Engineer: The target is a bacterial mRNA interferase, and the site spans several strands, neighbouring loops and a bit of helix. The binder is a nanobody.

Target: MNRGDVWEIDLGGRAGLRPAVILTRQAVLPHVTNVTVAEITSKGKGYPTEVAIGQHANLRRESFVQLDNVQTVSKARFAKYVGALDSVTMQAVGRKLVLALELEDCV

Starting binder: QVQLVESGGGLVQAGGSLRLSCAASGSTISDYDMGWYRQAPGKERELVAAIFSDDGSPYYADSVKGRFTISRDNAKNTVYLQMNSLKPEDTAVYYCAAKLFNDDDYYWGQGTQVTVSS

Folding the sequences together gives this model.
Amino acid sequence: MNRGDVWEIDLGGRAGLRPAVILTRQAVLPHVTNVTVAEITSKGKGYPTEVAIGQHANLRRESFVQLDNVQTVSKARFAKYVGALDSVTMQAVGRKLVLALELEDCV
Amino acid sequence: QVQLVESGGGLVQAGGSLRLSCAASGSTISDYDMGWYRQAPGKERELVAAIFSDDGSPYYADSVKGRFTISRDNAKNTVYLQMNSLKPEDTAVYYCAAKLFNDDDYYWGQGTQVTVSS
């Protein structure tokens, strides 16, 4: 399990299984029960906090990382490994997370 | 458009077993991630088990791990849920569901009632 990995994750309720990318910093991933992720969707909404990722990470259709949709979930809810985003894409994800949380003044 | 019909529900005593079936029509289930969900009165619908279309791998909620087994038969276009060691807490309406990967919407069956008496 690595930062930038994409999994099908049980998000609960009527949401069911959704693809999401791991955001939790690499060094703590082996030691934590709960992991912070950003949801991946099949349609872009045009928000400045999205990252278009195409079909990368073995995604079967056009996909978008939604940095406004961040959750912390238990590792027990991680159902299936899908693939991984590359480092260039994860840099873009990081920039959009800074935007989504209004962190420009902190970095 | 896929249509799903569940069967095999009923009344069973605690410790007993049931096998649910989900017959699909209108599309082949081989293209879909298939799942079983349940909803008890006054609770939200929850995922019980799933079987992924690409490699047939299963997923189980912690509450049913080791007791329930999901499987599919592509020739019969049918998904099964084998439920063993049933508990009163398993009482719910069980729904079959189908979703293409990364789609926002599920296709749902009408549900089948499972009642586990103590």

Analyst: Every verdict reflects a computed picture of the interface, so neither structures nor outcomes are measured. Numbering is sequential along each chain, with no antibody scheme. Each step mutates the template, the best design so far.

Engineer: Would D33->N with K99->R be preferred over the starting binder?

Analyst: Yes, it is predicted to bind better and becomes the template. In CDR3, R99 keeps lysine's hydrogen bond to the target's L17 backbone and adds a salt bridge to target E8. In CDR1, N33 gives up a salt bridge with target R60 but removes a negative charge beside E8. Both mutations plausibly suit that glutamate, so neither gets sole credit.

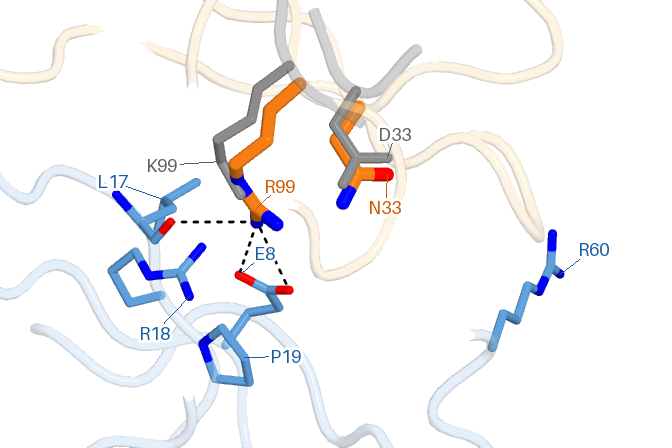
D33->N and K99->R near target E8, L17, R18 and R60, with old side chains gray, new ones orange and target residues blue. Dashes in these pictures mark polar contacts in a single prediction; a bond that most other predictions lack is treated as absent in the text.

Engineer: Is A50->L beneficial, detrimental or neutral?

Analyst: Detrimental, by prediction. This CDR2 alanine only grazes target L17. Leucine packs against it, but binder L47 loses target D10, and binder Y59 loses its hydrogen bond to the target's A76 backbone. The extra bulk may displace its neighbours.

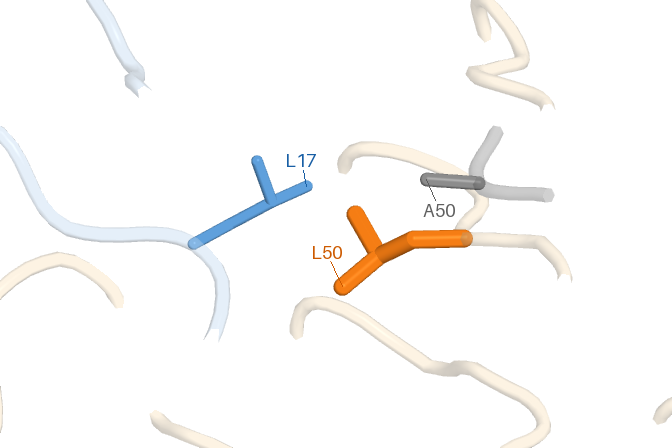
A50->L beside target L17.

Engineer: After R99->N and D105->V, does the binder attach better?

Analyst: No, it is expected to attach less well. Neither new CDR3 residue holds a lasting contact, so R99's bonds to target E8 and L17 disappear, along with D105's light touch on target K43. Asparagine is probably too short to replace arginine, though valine may share the blame.

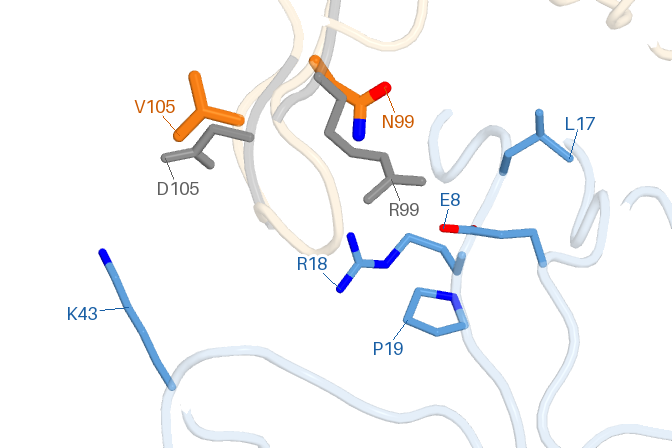
R99->N and D105->V with target E8, L17, R18 and K43.

Engineer: Gain, loss or no change from F52->L?

Analyst: No predicted change, so F52 stays. Its CDR2 ring lies against target E8, L17, A79 and K80, while leucine keeps only K80. New packing by binder L47 and A50, on target G16 and L17 respectively, may compensate.

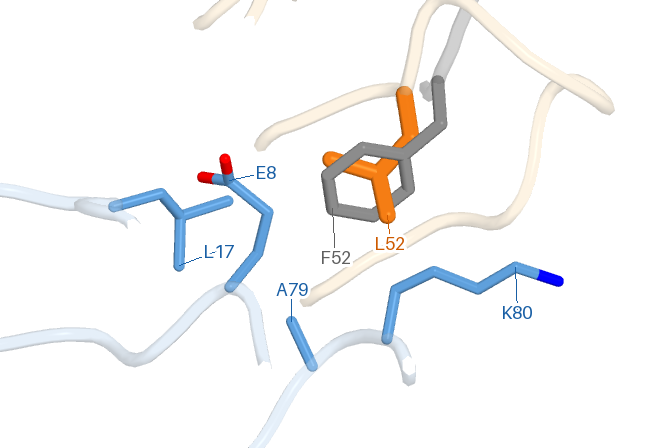
F52->L among target E8, L17, A79 and K80.

Engineer: Would R99->S bind weaker than the template, or stronger?

Analyst: Weaker, the prediction says. Serine loses both the salt bridge to target E8 and the hydrogen bond to the L17 backbone. This mutation stands alone, which supports a need for arginine's reach and charge here.

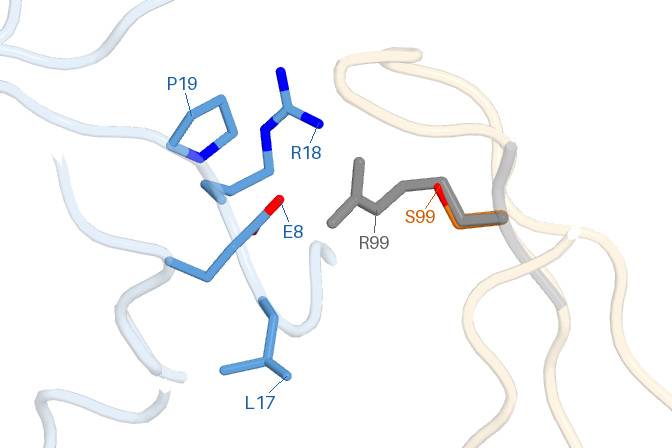
R99->S near target E8, L17 and R18.

Engineer: True or false: S57->Q would outperform the template.

Analyst: False, the two are predicted to tie, and S57 stays. This CDR2 serine only brushes target K80, and glutamine merely brushes A79 as well. The longer side chain apparently finds nothing to grip.

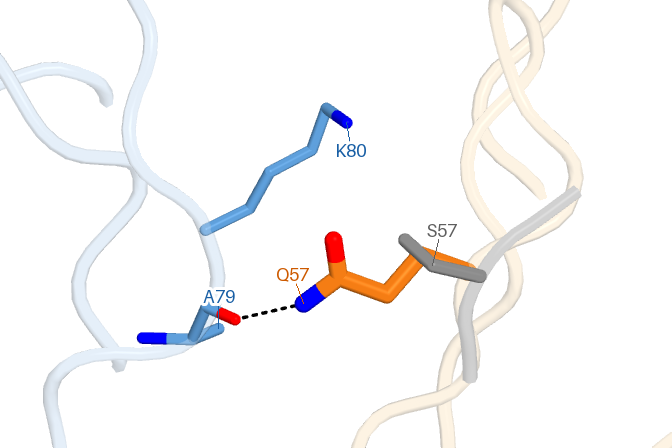
S57->Q beside target A79 and K80.

Engineer: Would F101->Y be preferred over the template?

Analyst: Yes, it is predicted to bind far better and becomes the template. The CDR3 ring shifts from target L59, R60 and V82 to R60 and R61. Next door, binder N102 gains hydrogen bonds to both arginines' backbones, although binder D103 loses one to target R18. The added hydroxyl may favor this more polar position and help seat the loop.

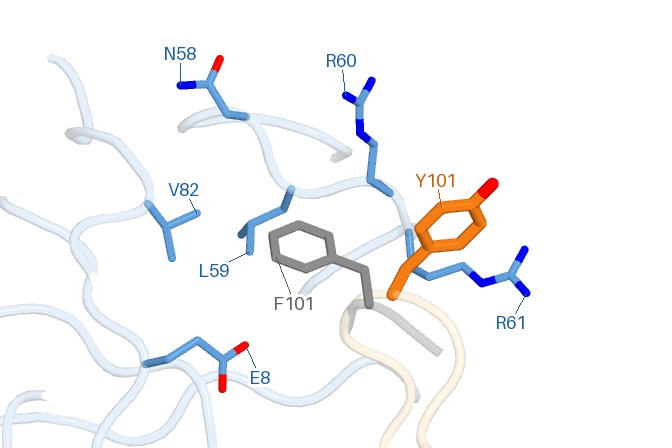
F101->Y with target L59, R60, R61 and V82.

Engineer: Which label fits R99->K with Y106->R: beneficial, detrimental or neutral?

Analyst: Detrimental, with a large predicted drop. K99 keeps only glancing contact with target E8 and L17. Further along CDR3, R106 bonds to the target's A15 and L17 backbones but loses tyrosine's packing against target R18. The missing E8 salt bridge and extra positive charge near R18 could both contribute.

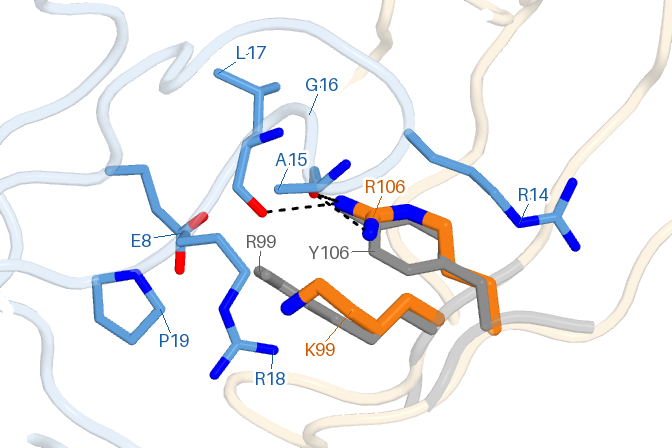
R99->K and Y106->R near target E8, A15, L17 and R18.

Engineer: Does the binder attach better after N102->G?

Analyst: No, far less well, as modelled. Asparagine hydrogen-bonds to target S63 and the R60 and R61 backbones, and packs against L59 and R61. Glycine just skims target S42 and R61. Removing the amide probably costs CDR3 an anchor and may loosen the loop.

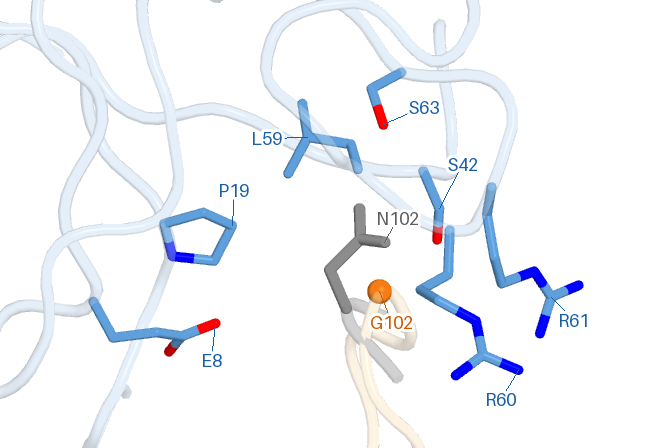
N102->G among target S42, L59, R60, R61 and S63.

Engineer: Gain, loss or no change from Y101->Q with Y106->E?

Analyst: A predicted loss. Q101 finds hydrogen bonds to the target's N58 and R60 backbones but leaves R61. E106 gives up tyrosine's contacts with target L17 and R18, and binder R99 loses its salt bridge. The new bonds apparently cannot replace what the rings provide, though the two effects cannot be separated.

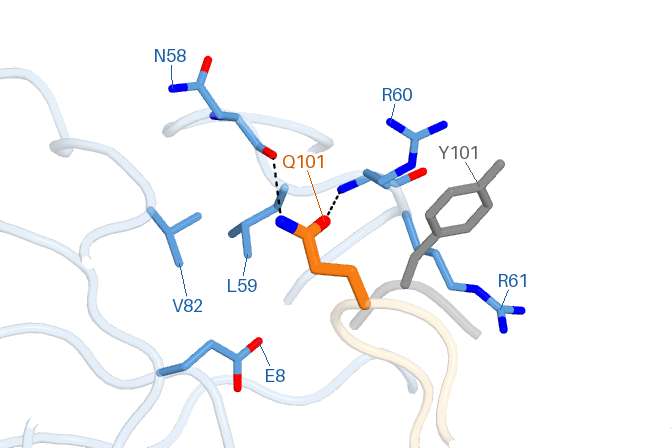
Y101->Q with target N58, L59, R60 and R61.

Engineer: Would D103->Q bind weaker or stronger?

Analyst: Much weaker, by prediction. In the template, this CDR3 aspartate rests against target R61 and forms a salt bridge with it. Glutamine keeps only the packing, and binder Y101 also loses R61. That suggests the negative charge matters.

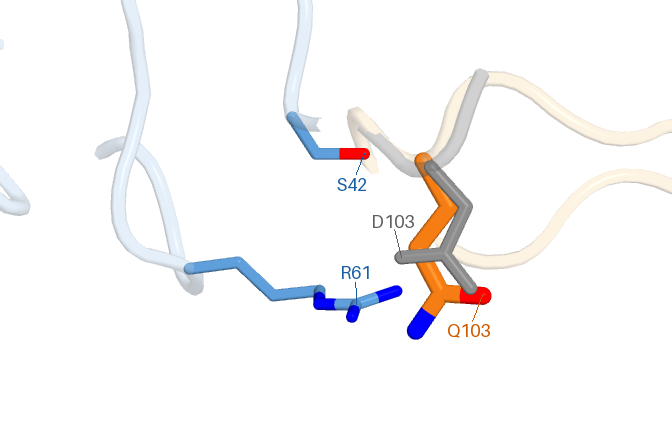
D103->Q beside target S42 and R61.

Engineer: True or false: Y59->E would outperform the template.

Analyst: False, it is expected to underperform. Glutamate at this CDR2 position still touches target A79 but loses tyrosine's hydrogen bond to the A76 backbone, and binder F52 slips off A79. The long, rigid ring probably positions a hydrogen bond donor that glutamate lacks.

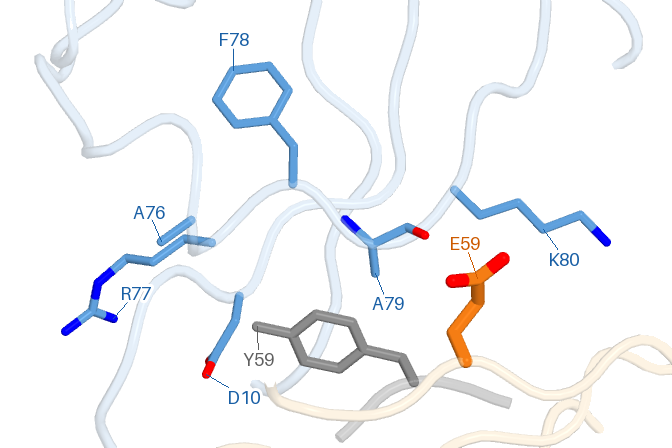
Y59->E near target D10, A76 and A79.

Engineer: Would D104->S be preferred over the template?

Analyst: No, the template is predicted to bind better. This CDR3 aspartate nestles against target T41 and S42 and hydrogen-bonds to R18, S42 and K43. Serine keeps most of those bonds but loses the packing and the bond to the K43 backbone. Binder Y101 and N102 also lose contacts with target R61, suggesting that D104 braces the loop.

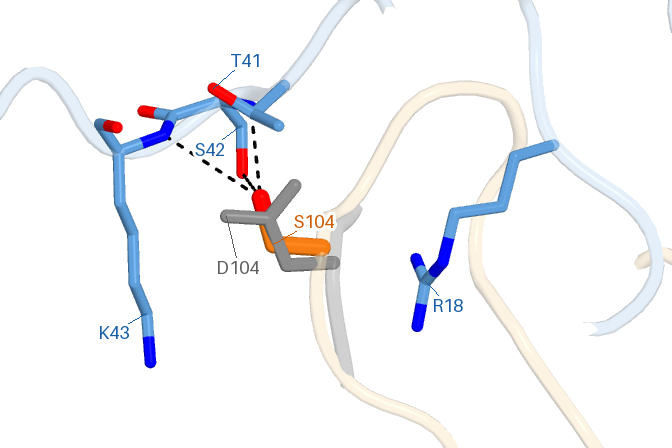
D104->S with target R18, T41, S42 and K43.

Engineer: Is N102->Y with Y106->F beneficial, detrimental or neutral?

Analyst: Strongly detrimental in the prediction. Y102 touches more of the target, adding P19, T41 and S42, but loses asparagine's bond to the R60 backbone. F106, lacking the hydroxyl, loses the bond to target L17 and also leaves R18. Either mutation could be responsible, and broader contact does not rescue the pair.

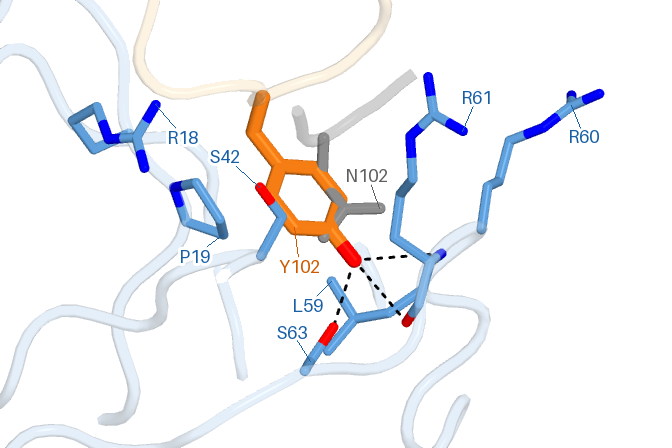
N102->Y among target P19, S42, R60, R61 and S63.

Engineer: After D103->Y and D104->N, does the binder attach better?

Analyst: No, it is modelled as attaching far less well. Y103 trades the salt bridge with target R61 for a hydrogen bond. N104 still bonds around target S42 but loses the K43 backbone bond. Removing two negative charges likely suits this basic patch poorly.

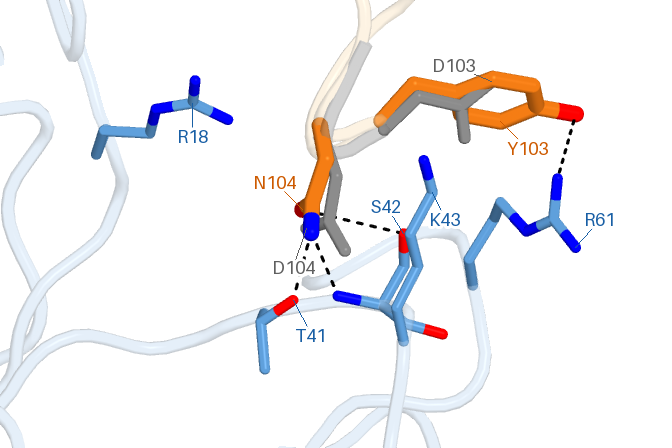
D103->Y and D104->N near target T41, S42, K43 and R61.

Engineer: Gain, loss or no change from Y101->R?

Analyst: A large predicted loss. Tyrosine lies against target R60 and R61, whereas arginine hardly reaches target N58 and R60. Binder N102 also loses its bond to the R60 backbone. The target's two arginines probably repel a third.

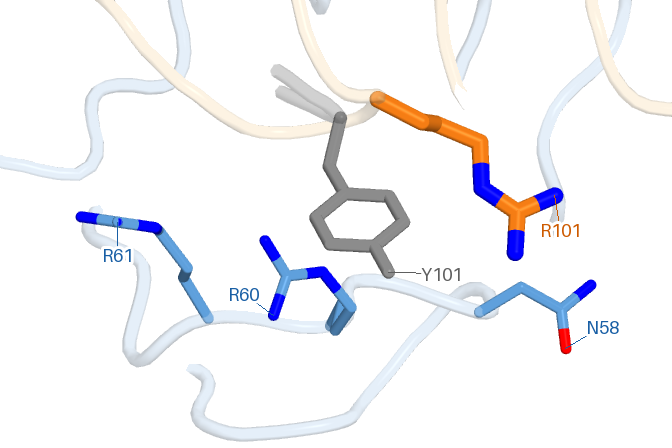
Y101->R beside target N58, R60 and R61.

Engineer: Would L100->I bind weaker or stronger?

Analyst: Far weaker, as computed. In CDR3, leucine grazes target R61 and isoleucine packs against it, which does not explain the drop. Elsewhere, binder Y37, S57 and Y59 lose hydrogen bonds to target L17, K80 and A76, respectively. Branching nearer the backbone might change how the binder sits.

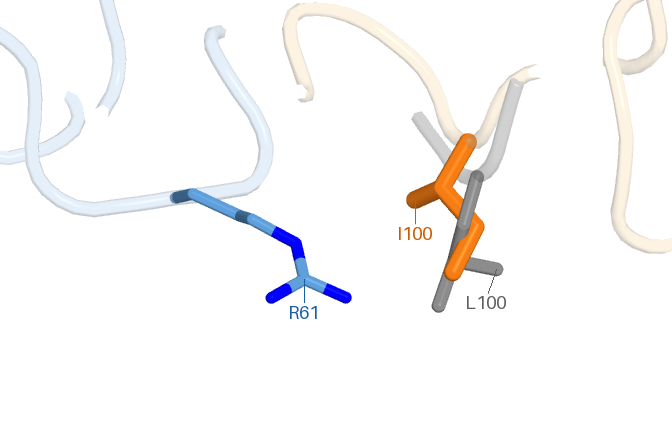
L100->I beside target R61.

Engineer: Which design is best overall?

Analyst: The one carrying D33->N, K99->R and F101->Y. It is predicted to bind far better than the start, with a confidently modelled interface.

Final binder: QVQLVESGGGLVQAGGSLRLSCAASGSTISDYNMGWYRQAPGKERELVAAIFSDDGSPYYADSVKGRFTISRDNAKNTVYLQMNSLKPEDTAVYYCAARLYNDDDYYWGQGTQVTVSS

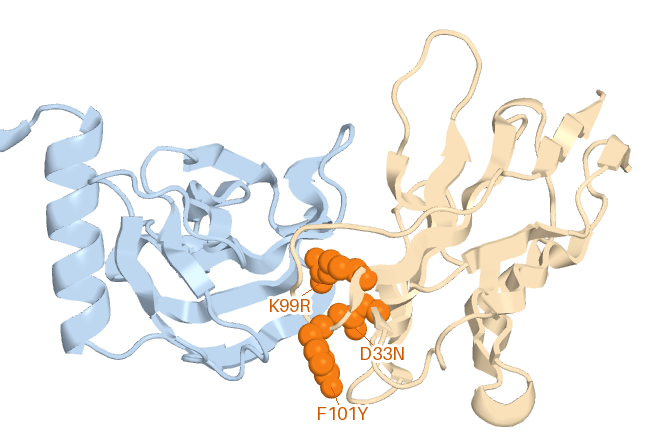
The final complex, with the target pale blue, the binder pale orange and side chains that differ from the start as orange spheres.

Engineer: What does this target want from a binder?

Analyst: The predictions favor an interface carried mainly by CDR3. That means arginine at 99 to reach target E8, tyrosine at 101 against target R60 and R61, and asparagine at 102 to bond with their backbones. Aspartates at 103 and 104 suit target R61 and the T41 to K43 stretch. Leucine is favored over isoleucine at 100, while the case for N33 and Y106 rests on paired mutations.

In CDR2, they favor tyrosine at 59 and a small residue at 50, and tolerate leucine at 52 or glutamine at 57. Binder D54 and D55 form salt bridges with target K80, though no step tests them. The predictions argue against shortening 99, placing positive charge at 101, stripping the side chain from 102 or neutralizing 103 and 104.